# Nanobody design against a HotDog ACOT-type domain

The target is a HotDog ACOT-type domain-containing protein from Planctomycetota.

Target sequence: MSSQSSDPTLISTTHLVKSEDLNHHQTLYAGRCTEWCVQMAYIAAENCFDEARPVVFMSIRSLSMRTPARLGEILRFEGRVDYIGESTIGIKVDAWKLQPKDDPKPVATGTFLFCTVDEQGRAEPHGLPALAGASSASQRRWKQDDLAVGRSPA

Starting nanobody, numbered sequentially rather than by an antibody scheme: QVQLVESGGGLVQAGGSLKVSCAASGRTLSKPASAWFRQAPGKEREFVSGIITRNLRPYADSVKGRFTISRDNTKNTVSLQMDSLKPEDTAVYYCAALERNSNKDLSVEDIDYWGQGTQVTVSS

Structure prediction before any mutation:
């Protein structure tokens, strides 16, 4: 489990895989896992602000399923800010299944884009400064993907 | 009108720890973001860590898991606890402050106030 205990922006949620969460192959339904990833990402995006404000989900930039999860397994989801645009916030989520006697196994990883909005649902600058080091290839790709989401002219 | 003064730099052996602190005085900044930058000999000044909001504290990849930024509002200080130090961490460490708005970044070009710097040297 890649935990950065010295990073206060790293937050987590935990989910028990129940019978209602399974597909016909007796593994965690990918849609449910995706829902849990987006919920983790939403919480992480809201956590950027001292006071709650409207944010909306814009896109799944990437999502990879690694290891199946089964009935009764416990999943830990971790979210962190990976990108700050003008009106957007990019979140990386990692999910692991916890194992009693072994290191956690990766279940999923993804990147998700959120947007701060006004009362009419239009994009609104959030006032957060962009992360330093934005010249990396990762940050350039985030910026490209952010711009490609396509927002209505205001 | 705003002065930032760093302290706590020095010489430390690889694997050791050091804490640098930054005291602010003068005008109270509106919605400040605080940051630490560093500059090694022959290199550009680079971002190390910042506090944008209480809950948003980014770290450069090279220091994640080893450095911890904190703020003490009663003393008006921002500190950087540096653990597991490496020779590559040797640099002058600069305290930085920025009044937040939507058209600024935590970048050298956008920083509003700089401290004088404090030297950190990590011997092998």
């Amino acid at each position: 489990m890649s935990s950065q205990s010295s990073d206060p922006t790293l937050i987590s949620t935990t989910h028990l895989v129940k019978s209602e969460d399974l597909n016909h192959h007796q593994t965690l339904y990918a849609g449910r896992c995706t829902e849990w990833c987006v919920q983790m990402a939403y919480i992480a995006a809201e956590n950027c602000f001292d006071e709650a404000r409207p944010v909306v989900f814009m896109s799944i930039r990437s999502l990879s399923m690694r290891t199946p999860a089964r009935l009764g397994e416990i999943l830990r989801f971790e979210g962190r800010v990976d990108y700050i645009g003008e009106s957007t916030i990019g979140i990386k989520v990692d999910a692991w299944k916890l194992q009693p006697k072994d290191d956690p196994k990766p279940v999923a990883t993804g990147t998700f884009l959120f947007c701060t909005v006004d009362e009419q649902g239009r994009a609104e600058p959030h006032g957060l400064p962009a992360l330093a080091g934005a010249s990396s290839a990762s940050q350039r790709r985030w910026k490209q993907d952010d711009l490609a989401v396509g927002r209505s002219p205001a | 009108q705003v002065q930032l003064v760093e302290s706590g730099g020095g010489l430390v052996q690889a694997g050791g720890s050091l804490k640098v602190s930054c005291a602010a005085s003068g005008r109270t900044l509106s919605k400040p973001a605080s940051a630490w930058f560093r500059q090694a000999p022959g290199k550009e000044r680079e971002f190390v860590s910042g506090i944008i909001t209480r809950n948003l504290r980014p770290y450069a990849d090279s220091v994640k898991g080893r450095f911890t930024i904190s703020r003490d509002n009663t003393k008006n200080t921002v500190s950087l606890q540096m653990d597991s130090l490496k020779p590559e961490d040797t640099a002058v460490y600069y305290c930085a402050a920025l009044e937040r708005n939507s058209n600024k970044d935590l970048s050298v070009e956008d920083i509003d106030y700089w401290g004088q710097g404090t030297q950190v040297t990590v011997s092998s």

All structures and binding outcomes here come from computed predictions, not measurements.

## CDR2 and CDR3 at the target's terminal loops

The call for the nanobody mutant R57→T/K104→R is that predicted binding is down from the baseline, the best design so far (here, the start). In CDR2, R57 rests against target P8 and T9, while K104 in CDR3 only brushes target P129 and A130. The mutant has no reliable binding model, so either the shorter threonine or the bulkier arginine could be responsible.

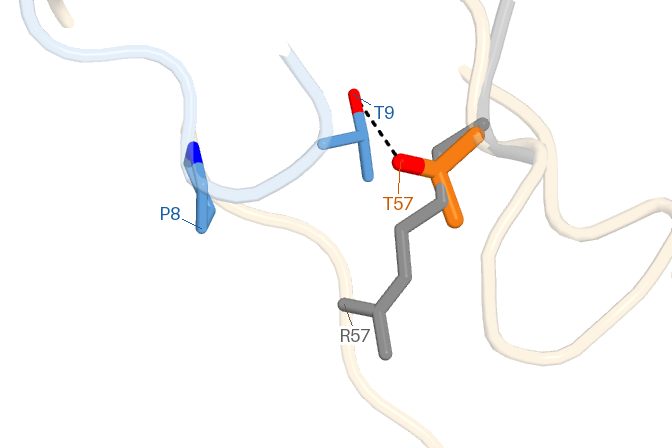
R57→T near target P8 and T9, with the old side chain gray, the new one orange and target residues blue. Throughout, dashed lines are the polar contacts of just the one model drawn; only those that persist from model to model count as bonds in the text.

Given S102→P/L106→G, the mutant is expected to bind less well than the baseline. In CDR3, S102 grazes target G127, while L106 leans on target P129 and forms a backbone hydrogen bond with target A130. The mutant cannot be placed with confidence. Glycine removes a hydrophobic side chain and proline restricts the backbone, either of which may unsettle the loop.

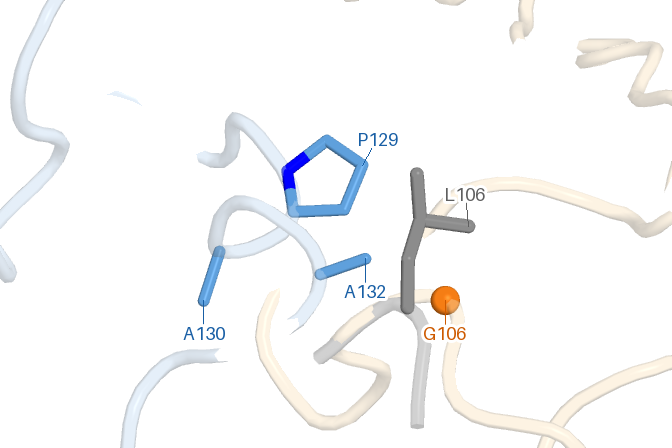
L106→G beside target P129, A130 and A132.

Predicted affinity after P58→W/D105→S stands above the baseline's, and both mutations carry forward. In CDR2, P58 touches target L131, and the larger tryptophan also reaches target D82 and A134. S105 keeps the aspartate's contact with target A130, while binder T53 loses touch with target D50. The wider contact or the removal of a charge beside a nonpolar stretch could explain the gain.

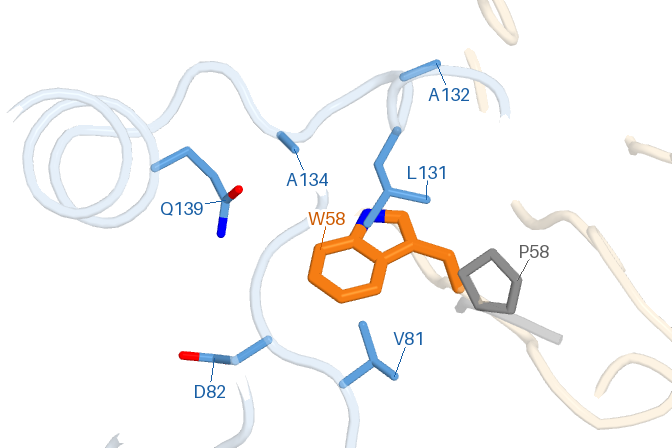
P58→W among target V81, D82, L131, A132 and A134.

## Around target N47, C48 and D50

For R100→H/S105→Y, the prediction is that binding goes down. In CDR3, R100 forms a salt bridge with target D50 and lies against target P129, whereas histidine makes no lasting contact. Y105 still meets target A130, but the nanobody shifts. Binder R54 takes over the salt bridge, while binder L106 loses its backbone bond to target A130 and binder T53 its packing against target C48. These losses plausibly outweigh the new contacts.

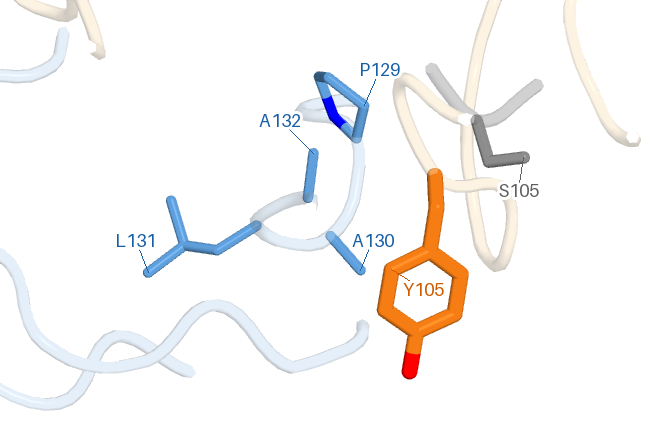
S105→Y along target P129, A130, L131 and A132.

With R100→W/S102→M, the mutant is expected to fall far short of the baseline. Tryptophan cannot reproduce the salt bridge to target D50, and methionine enlarges a residue that only skims target G127. Crowding is possible, but there is no dependable model to show it.

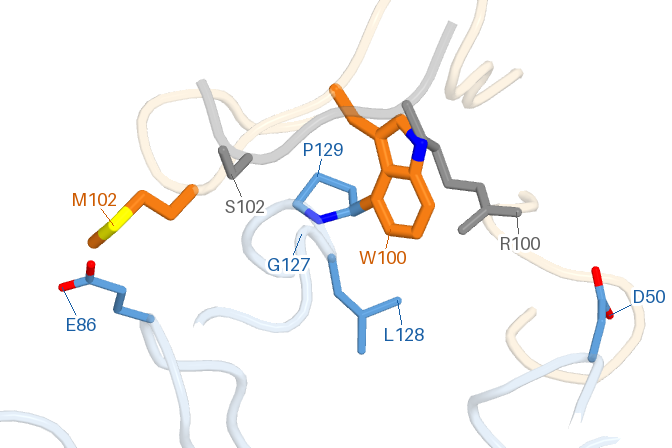
R100→W/S102→M near target D50, G127, L128 and P129.

Computed affinity after L56→V/N101→S is about level with the baseline, which stays in place. In CDR2, valine keeps leucine's contacts with target C48 and V81, suggesting that a smaller hydrophobic residue fits. In CDR3, S101 turns a faint contact with target G127 into a backbone hydrogen bond. Binder R54 trades its backbone bond to target D50 for a salt bridge, and binder T53 and R57 lose some packing, so the changes may cancel.

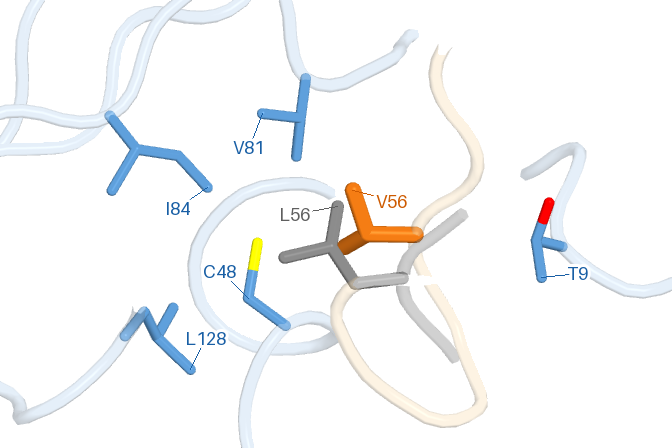
L56→V among target T9, C48, V81, I84 and L128.

The call for T53→Y/S105→A is that predicted binding is sharply down. In CDR2, T53 sits against target C48 and hydrogen-bonds to its backbone, while S105 touches target A130. No trustworthy complex emerges. A tyrosine ring is probably too large for threonine's close fit, though the loss of serine's hydroxyl may also matter.

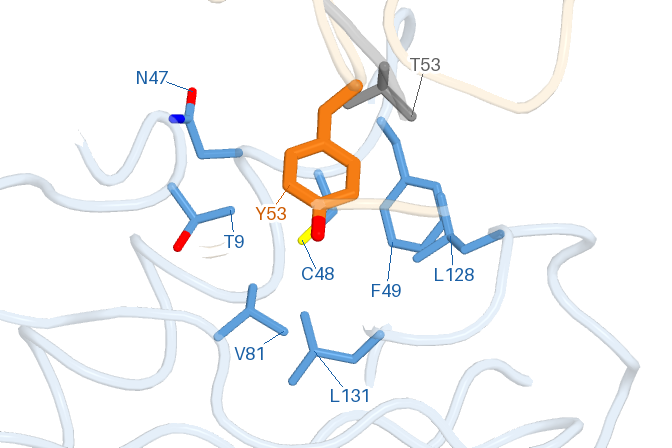
T53→Y near target N47, C48, F49 and L128.

Given N55→Y/S105→N, the mutant is expected to bind much more weakly than the baseline. The small amide of N55 in CDR2 hydrogen-bonds to both the side chain and backbone of target N47, a geometry tyrosine is unlikely to match. Asparagine also adds bulk beside target A130. With the binding mode unresolved, the two effects cannot be separated.

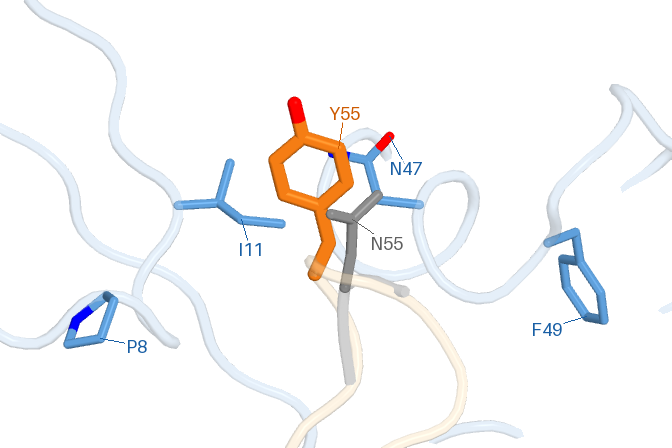
N55→Y near target P8, I11, N47 and F49.

Modelled affinity after P32→F/R100→L rises above the baseline's, and this mutant becomes the new baseline. Position 32 in CDR1 has no stable target contact before or after. L100 gives up the salt bridge to target D50 and only grazes target G127 and P129, while binder T53 loses its packing against target C48. The contacts do not explain the gain, but the salt bridge appears dispensable.

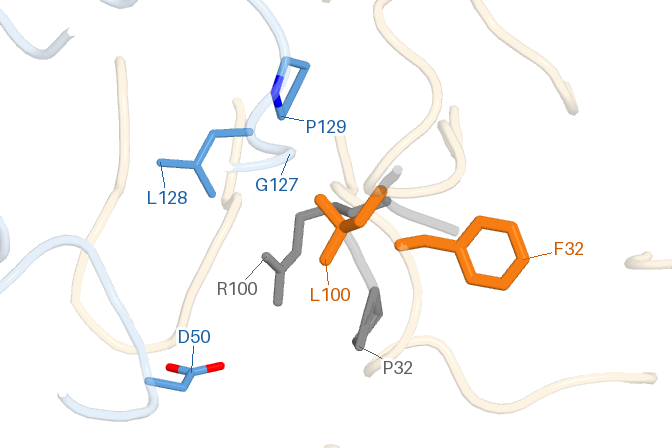
R100→L/P32→F with target D50, G127, L128 and P129.

## Around target P8, N47 and P129

For Y59→K/L98→G, predicted binding is down. Y59 in CDR2 has no persistent contact in this baseline, and lysine merely brushes target S6 and D7. In CDR3, glycine loses leucine's contact with target P129. Binder K104 also loses a backbone bond to target A130, although binder T53 regains its packing against target C48. Weaker support for CDR3 is a likely cause.

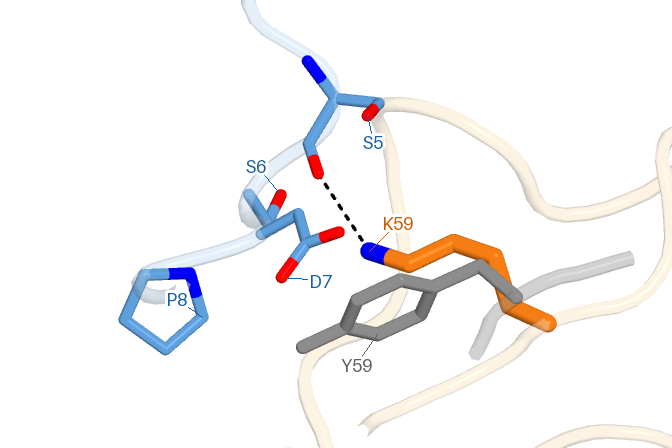
Y59→K near target S5, S6, D7 and P8.

With I52→G/N55→L, the mutant is expected to trail the baseline by a wide margin. In CDR2, I52 nestles against target L128 and P129, and glycine loses that contact. L55 touches target L10, A44 and N47 but cannot keep asparagine's hydrogen bond. The nanobody shifts: binder L98 and L106 leave target P129, and binder R54 hydrogen-bonds to target N47 instead of D50. The new contacts seem to be poor substitutes.

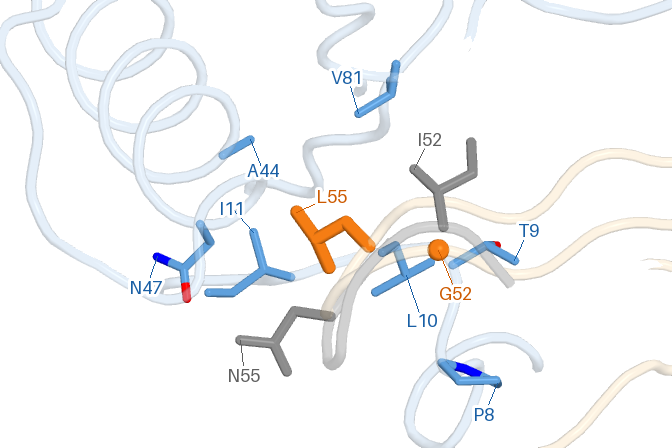
N55→L/I52→G with target T9, L10, A44, N47 and V81.

Predicted affinity after R57→Q/L106→E lies far below the baseline's. R57 touches target P8, and L106 lies against target P129 while bonding to the backbone of target A130. The mutant's placement is uncertain. A carboxylate on this nonpolar stretch is the likelier problem, though glutamine may contribute.

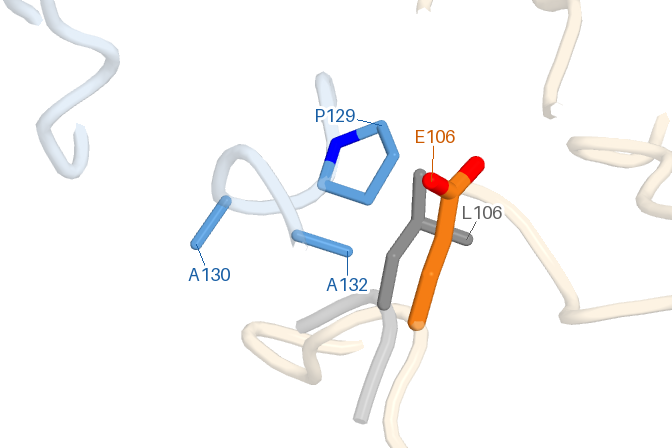
L106→E beside target P129, A130 and A132.

The call for T53→Q/K104→L is a steep drop in predicted binding. T53 hydrogen-bonds to the backbone of target C48, and K104 to that of target A130. No convincing arrangement is found. K104 bonds through its own backbone, which leucine could also do, so suspicion falls more on glutamine being too long for position 53.

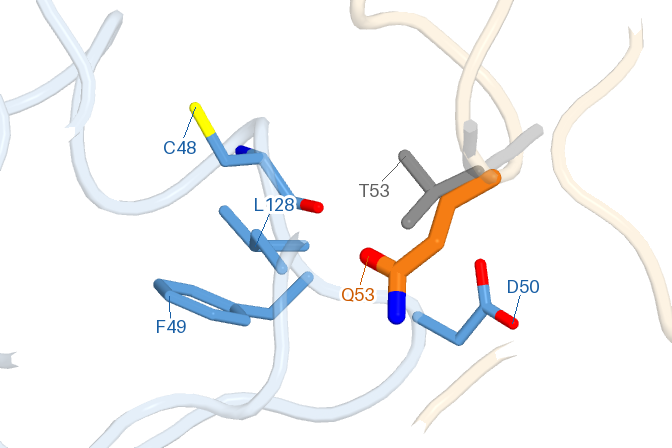
T53→Q near target C48, F49, D50 and L128.

Given R57→T/W58→P, the mutant is expected to surpass the baseline, and both mutations are kept. T57 only skims target D7, P8 and T9, where arginine rested on P8. The restored proline keeps target L131 but lets go of target D82. Binder Y59 now meets target P8, binder T53 settles against target C48, and binder L106 moves from target P129 to A132. Smaller side chains may let CDR2 seat better. Tryptophan's reach therefore seems unnecessary, and the earlier loss with R57→T may reflect K104→R or the different background.

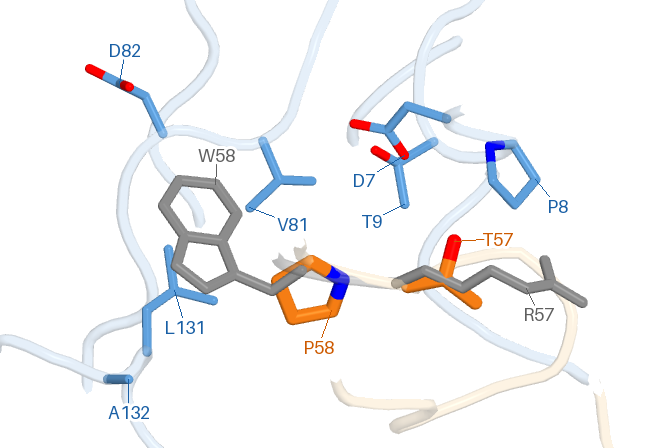
W58→P/R57→T with target D7, P8, T9, D82 and L131.

Computed affinity after N55→L/N103→E falls far below the baseline's. Leucine again removes the side chain that hydrogen-bonds to target N47. In CDR3, N103 lightly contacts target E86, which glutamate could repel. Both explanations are plausible, but the modelled complex is too uncertain to confirm either.

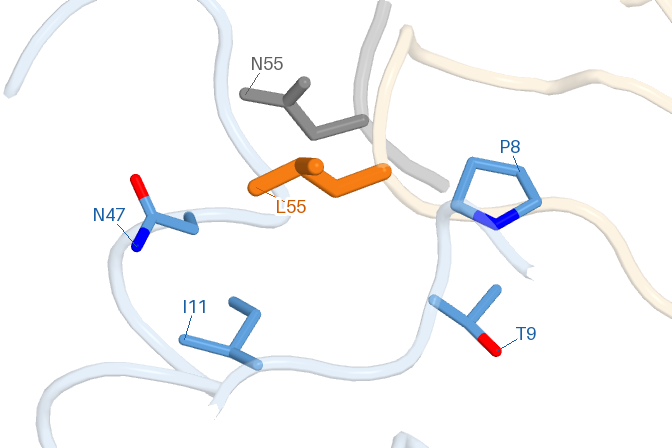
N55→L near target P8, T9, I11 and N47.

## The interface as a whole

The best design carries P32→F/R57→T/R100→L/D105→S. It has a confidently modelled interface and is predicted to bind far better than the start.

Final sequence: QVQLVESGGGLVQAGGSLKVSCAASGRTLSKFASAWFRQAPGKEREFVSGIITRNLTPYADSVKGRFTISRDNTKNTVSLQMDSLKPEDTAVYYCAALELNSNKSLSVEDIDYWGQGTQVTVSS

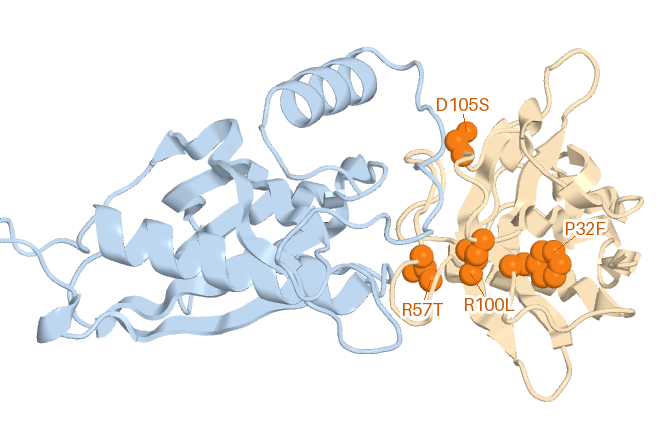
The final complex, with the target pale blue, the binder pale orange and side chains that differ from the start as orange spheres.

Every mutant pairs two mutations, so preferences at single positions are inferences. The predictions favor a CDR2 with small polar side chains at T53 and N55, hydrogen-bonding to target C48 and N47, alongside the backbone bond from binder R54 to target D50. They also favor hydrophobic residues at binder I52 and L98 against target P129, leucine or valine at binder 56 against target C48 and V81, and binder P58 against target L131. In CDR3, K104 and L106 hold target A130 through backbone bonds, with a small, neutral S105 between them and L106 joining framework F47 against target A132.

Arginine is not required at binder 57 or 100, and extra contacts alone do not ensure better predicted binding. The substitutions to avoid, on this evidence, are larger residues at binder 53, aromatic or hydrophobic replacements for N55, glycine at 52, 98 or 106, and a negative charge at 106 or facing target E86.